# Minibinder variants against an archaeal 7-carboxy-7-deazaguanine synthase

The binder covered a patch of archaeal 7-carboxy-7-deazaguanine synthase where glutamate-rich helix and loop segments lie beside a small hydrophobic area. All structures and outcomes described here were predicted by computation, and none was measured.

Target sequence: MKVSEIFFSIQGEGVLMGTPTIFVRFSGCNLDCSWCDTEYAKNDADAKEMSVNNILDEIEKYNSPFVSLTGGEPMIQEGIIDFINALLEESYHITIETNGSIPLDSIPTSEEIMISMDMKCPSSGMTKSEMYDNLSFLSPRDQLKFVIADRVDYLFAKKVLRENDINCPVIMTPVGGMDLKPLAEWVIQDCPMVRVMPQLHKLIWGNAKGV

Starting minibinder, 75 residues: GLFALSYFAFQVRQAIARVKNPEIREINLEIFRANRRLARRVAAKYGPEAGRRVYRRLLEKLLPEVRRQLALEGQ

Predicted structure:
Amino acid sequence: MKVSEIFFSIQGEGVLMGTPTIFVRFSGCNLDCSWCDTEYAKNDADAKEMSVNNILDEIEKYNSPFVSLTGGEPMIQEGIIDFINALLEESYHITIETNGSIPLDSIPTSEEIMISMDMKCPSSGMTKSEMYDNLSFLSPRDQLKFVIADRVDYLFAKKVLRENDINCPVIMTPVGGMDLKPLAEWVIQDCPMVRVMPQLHKLIWGNAKGV
Amino acid sequence: GLFALSYFAFQVRQAIARVKNPEIREINLEIFRANRRLARRVAAKYGPEAGRRVYRRLLEKLLPEVRRQLALEGQ
């Protein structure tokens, strides 16, 4: 598996915001979004090839039961399902950060797995039909995220929520993670079932890598 | 709490990691992993609440034994 970095920090996004979490960032992504926060992980030349056991040995030194699989796109990694099952055997809680363009039906069913699907809005240039198919795999313990650049993205996200039966928390975050006011004003007016959230790690650390 | 069982399982795993004798530590790890697999099978067959109930009971049995082992090593 191609691993860009392993680090221990604060979960800055979603329903687990504020939780000390072990992050495993994989190198490689099947999308080329126009505003990717982790551009360096799309094809990281400094990424290391690590076995499942190598990764488990590295994360074992951190003092948390929470692991976030992020990247790039974790679901393109050969061996990702074996790694998820290994984490489950060690009783970790696993968040899988995915763009939703890869079929999610191979992910084990467990209360210790949260699928965190980032459905790409039009401003990314990467909205894919597979993302719509994957919405049906999201359970109440999962989460659906939209990163909102503008009004067009917001109206797209609303349309997705109107036309699909979403039974998990839905989170909207502005591009850049911190300019919440316009998005909050829109949500209050006509989308009150959505959570407006920042990227908390940007408040704490800024744009530093490995945090 | 929502993650109370995850924190309890983590507590048990940390206690096992403190066992100095590597053969005893590995036996406890294998029991810990087997307990998790059993609880997942129960959840798949009888639902998640049943799985959580079984897993909590298995952890409640394992932790005192690990603590007893740690006490013997510290004396």

At the start, binder helix 1 lay across target Leu16, Pro65, Phe66 and His93. Helix 2 faced target Glu89, Glu90 and Glu112, and helix 3 reached target Ser91 and Glu111.

## 1. F3I

With F3I in the binder, the complex was predicted to be about as stable as before. Phe3 in helix 1 had touched target Leu16, Phe66 and His93, whereas isoleucine reached only Phe66. The ring's wider reach apparently added little. The starting design remained the running best.

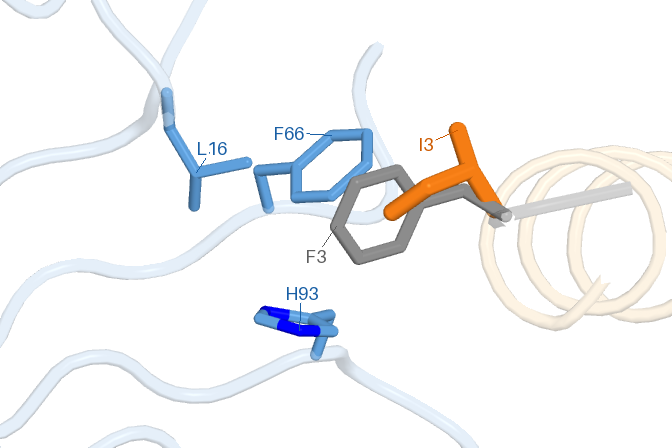
F3I, with the old side chain in gray, the new one in orange, and target Leu16, Phe66 and His93 in blue. Each close-up shows one of several predicted models, with close polar atoms joined by dashes; some don't hold up in repeat predictions, and the text doesn't count them.

## 2. R40P

The R40P mutant was expected to bind about as well as the running best. Arg40 in helix 2 had rested against target Leu88. Proline made no lasting contact, and binder Pro48 lost touch with target Glu111. Neither loss had an evident cost, but the change was not kept.

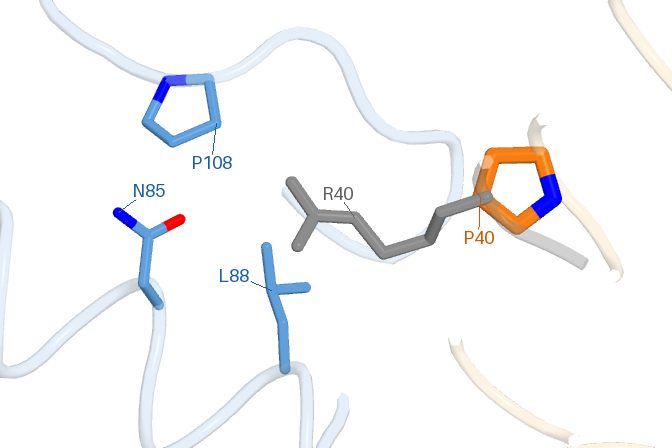
R40P beside target Asn85, Leu88 and Pro108.

## 3. A9R

Introducing A9R impaired predicted binding. Ala9 in helix 1 had only grazed target Ser91, and the mutant could not be placed reliably on the target. A long side chain may not have fitted there, so alanine stayed.

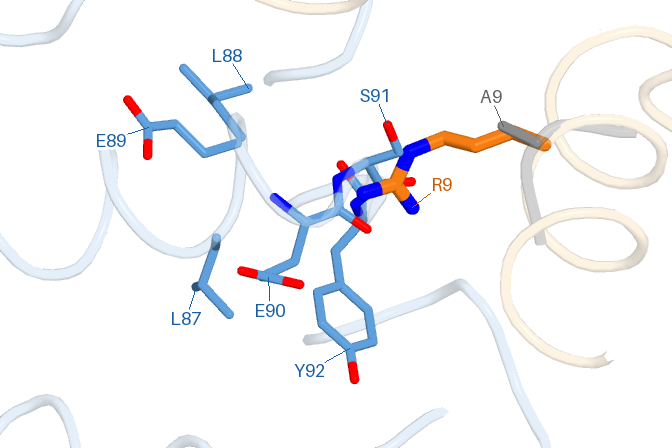
A9R overlaid on the earlier design's pose, near target residues Leu87 through Tyr92.

## 4. F3L and R37L

With F3L and R37L together, the modelled complex was less stable. Binder Phe3 had covered the hydrophobic area, and Arg37 in helix 2 had formed a salt bridge with target Glu89. The mutant's position was uncertain. Losing the charge pair was a plausible cause, but neither change was tested alone, and both were dropped.

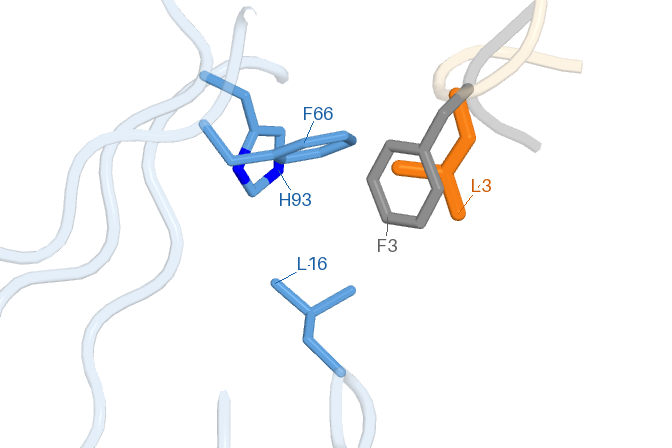
F3L beside target Leu16, Phe66 and His93.

## 5. F32N

F32N was predicted to leave the binder less able to bind. Phe32 in helix 2 had lain against target Glu90 and Ser91, and no dependable arrangement emerged with asparagine. A small amide probably could not replace the ring's broad surface. Phe32 was retained.

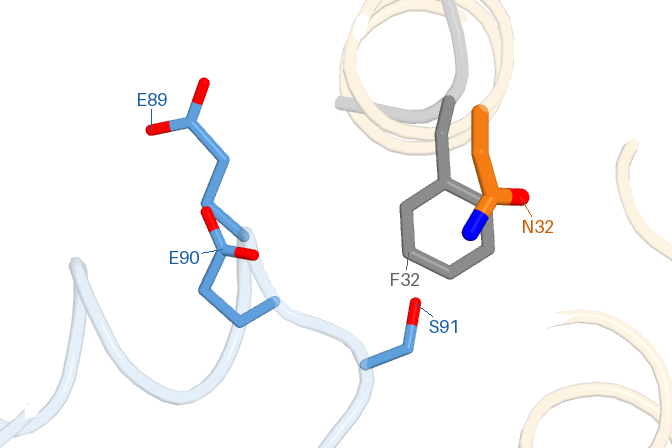
F32N beside target Glu89, Glu90 and Ser91.

## 6. R36Y

Placed in the binder, R36Y weakened computed binding. Arg36 in helix 2 had touched target Glu89 and formed a salt bridge with Glu112. The mutant had no clear placement, perhaps because a neutral, rigid ring suited these acidic neighbours poorly. It was set aside.

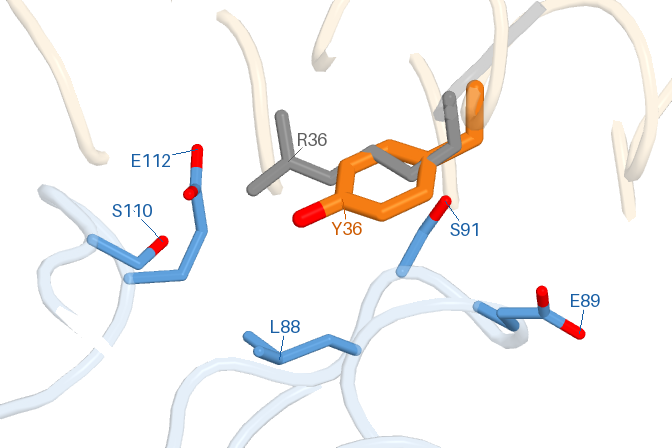
R36Y among target Leu88, Glu89, Ser91, Ser110 and Glu112.

## 7. A9T

Once the binder acquired A9T, the complex was expected to be less stable. Alanine's light touch on target Ser91 gave way to an uncertain binding geometry. Both threonine and arginine had now fared worse, suggesting little room at binder position 9. The starting design was still the running best.

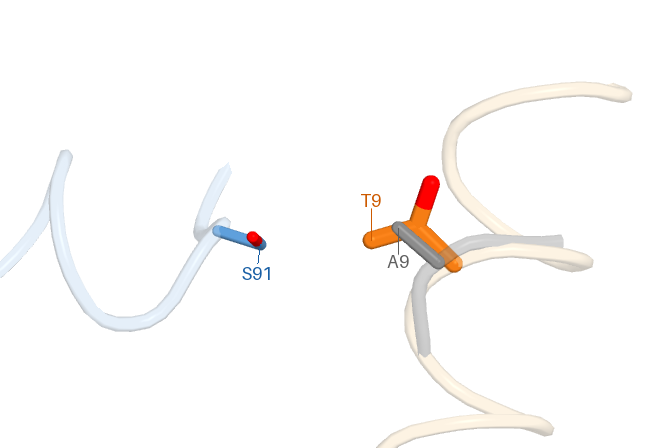
A9T beside target Ser91.

## 8. F10N and P48N

The mutant carrying F10N and P48N was predicted to bind less well. Phe10 in helix 1 had covered target Asn63, Ser64 and Pro65, while Pro48 in helix 3 had met target Glu111. No trustworthy complex emerged, and the decline could not be assigned to either change. The pair was not kept.

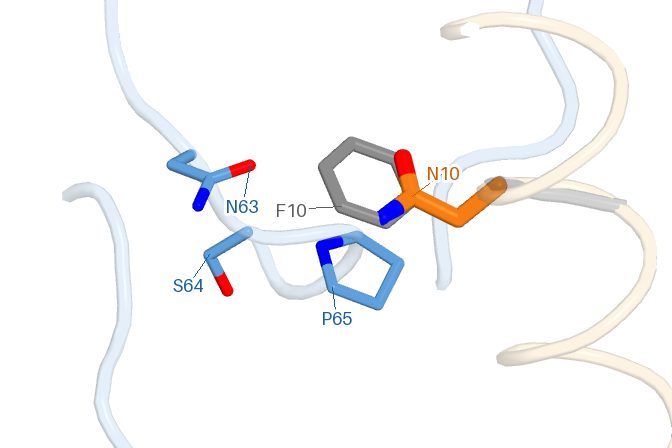
F10N overlaid on the earlier design's pose, with target Asn63, Ser64 and Pro65.

## 9. P48Y

Introducing P48Y improved predicted binding. Where binder Pro48 had touched only target Glu111, tyrosine also reached Ser110 and Arg141. Its large ring with a polar tip probably suited these polar loops while covering more of them. This mutant became the running best.

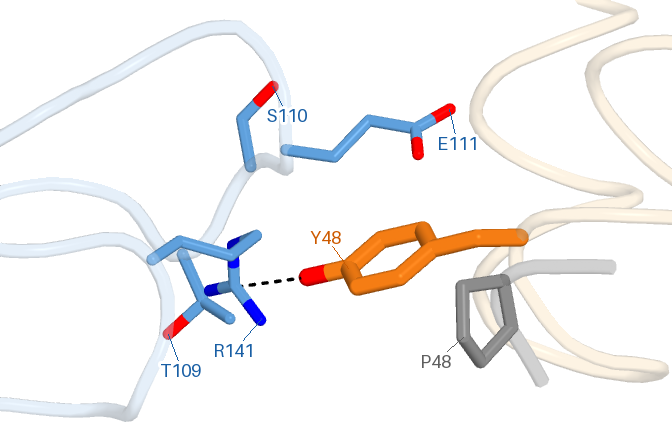
P48Y beside target Thr109, Ser110, Glu111 and Arg141.

## 10. R13H

With R13H added, the complex was computed to be far less stable. Arg13 in helix 1 lay against target Tyr92 in the running best and had formed salt bridges with target Glu60 and Glu90 at the start. The mutant could not be positioned with confidence. Histidine, shorter and mostly uncharged, probably lacked the reach or charge for this site. Arg13 stayed.

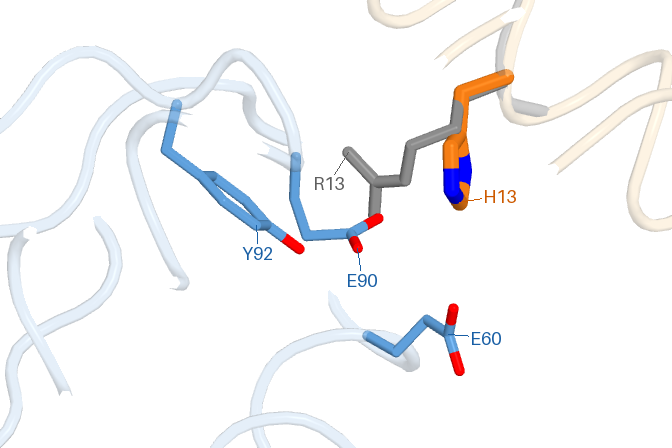
R13H overlaid on the earlier design's pose, with target Glu60, Glu90 and Tyr92.

## 11. R36K

The R36K mutant was expected to be better able to bind. Lysine preserved the salt bridge to target Glu112 and the contact with Glu89, and also touched Leu88 and Ser91. Binder Tyr55 settled against target Ser91 too. Taken with R36Y, this suggested that the site favored a positive charge on a slim, flexible chain. R36K joined P48Y in the running best.

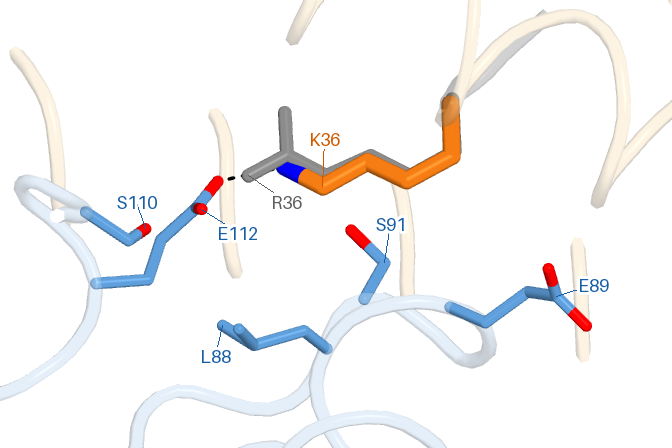
R36K among target Leu88, Glu89, Ser91, Ser110 and Glu112.

## 12. S6L

Added to the binder, S6L strengthened modelled binding. Ser6 in helix 1 had met only target Pro65. Leucine extended to Phe66 and His93, although binder Phe3 gave up its own contact with His93. A larger nonpolar side chain seemed to match this hydrophobic area better, and S6L was carried forward.

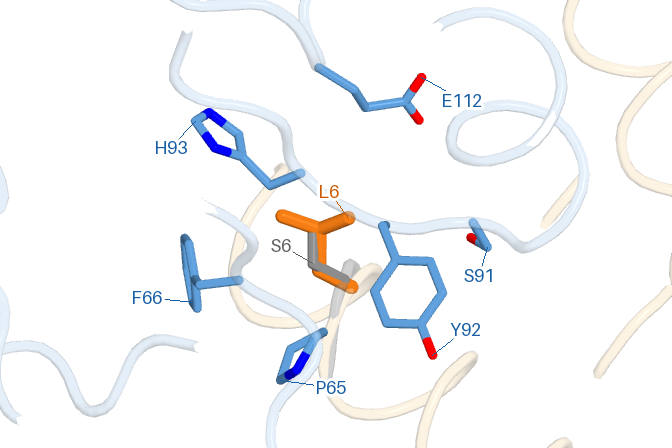
S6L with nearby target residues including Pro65, Phe66 and His93.

## 13. R37K

With R37K, the predicted complex became less stable. Lysine still touched target Glu89 but lacked arginine's salt bridge to it, and binder Arg33 also lost contact with Glu89. Charge alone seemed insufficient here, where arginine's longer reach and forked tip may have mattered. The running best kept Arg37.

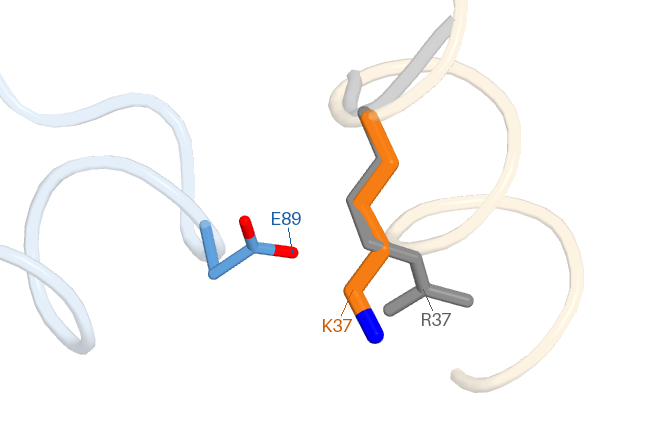
R37K beside target Glu89.

## 14. R40P

Made on the current running best, R40P was predicted to leave the binder far less able to bind. The contact with target Leu88 vanished again, and this time binder Arg33 stopped resting against target Glu90. Proline can distort a helix, but the same change had been neutral in mutant 2. Its cost apparently depended on the surrounding sequence, and the contacts did not explain so large a difference. Arg40 stayed.

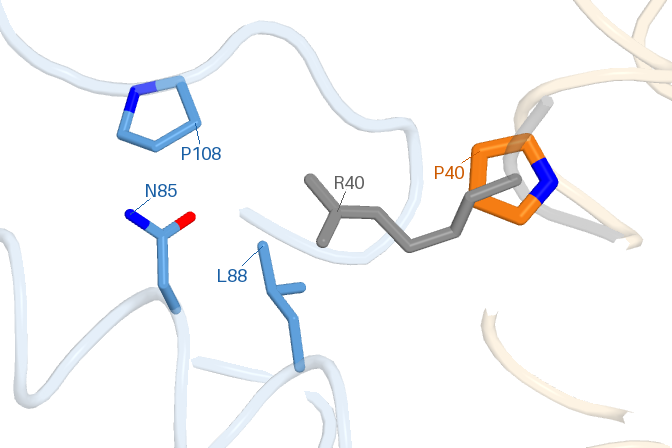
R40P near target Asn85, Leu88 and Pro108.

## 15. F10N

Introduced alone, F10N improved computed binding. Asparagine remained against target Ser64 and Pro65 and replaced the ring's contact with Asn63 by a hydrogen bond. Binder Gln14 moved its hydrogen bonding from target Asn63 to the backbone of Glu60 and Tyr62, and binder Arg13 switched from target Tyr92 to the backbone of Ser91. Binder Lys36 lost touch with target Leu88.

The smaller polar residue may have allowed a better hydrogen-bond network along the loop. The decline in mutant 8 could therefore have reflected P48N or the earlier background. F10N entered the running best.

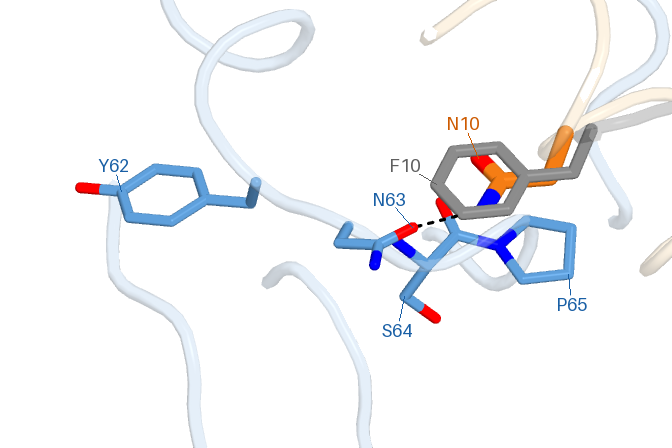
F10N beside target Tyr62, Asn63, Ser64 and Pro65.

## 16. L29R and Y55Q

With L29R and Y55Q together, the complex was predicted to be more stable. Leu29 in helix 2 had made no persistent contact, whereas arginine formed a salt bridge with target Glu60. In helix 3, Gln55 kept tyrosine's hydrogen bond to target Ser91 without its packing, and binder Lys36 regained target Leu88. The new charge pair may have helped, but neither change was isolated. Both were kept.

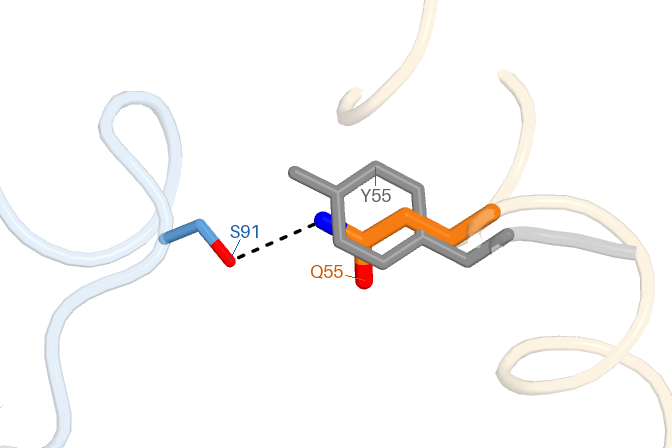
Y55Q beside target Ser91.

## The overall best and what the target favored

Mutant 16 was the best of the series, combining S6L, F10N, L29R, R36K, P48Y and Y55Q. It was predicted to bind far better than the starting design, with a confidently modelled interface.

Final sequence: GLFALLYFANQVRQAIARVKNPEIREINREIFRANKRLARRVAAKYGYEAGRRVQRRLLEKLLPEVRRQLALEGQ

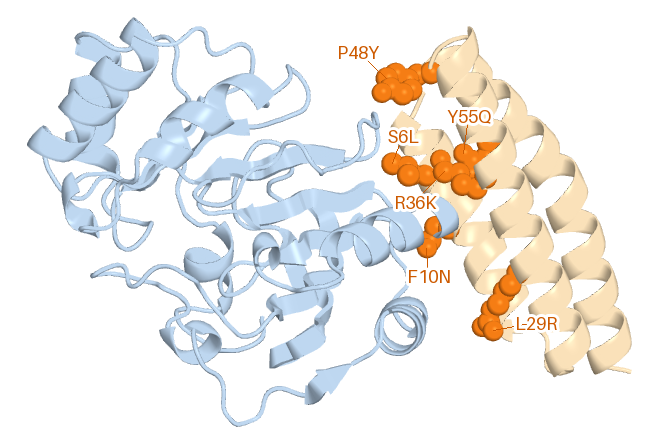
The whole final complex, with the target in pale blue, the binder in pale orange and side chains that differ from the start as orange spheres.

On binder helix 1, the predictions favored nonpolar cover around target Pro65 and Phe66, supplied by Leu6, Tyr7 and Phe3, with isoleucine tolerated at position 3. Further along, they favored a small Ala9, then Asn10, Arg13 and Gln14 hydrogen-bonding to target Asn63 and the nearby backbone.

On helices 2 and 3, they favored positive side chains fitted to individual target glutamates, notably Lys36 for Glu112 and Arg37 for Glu89, along with aromatic rings at binder positions 32 and 48. Binder Arg29, Arg33 and Arg52 paired with target Glu60, Glu90 and Glu111 respectively, and binder Gln55 bonded to target Ser91, although their separate contributions were untested.

The predictions argued against larger residues at binder position 9, histidine at 13, asparagine at 32, tyrosine at 36 and lysine at 37. Proline at 40 was neutral at best and very costly at worst.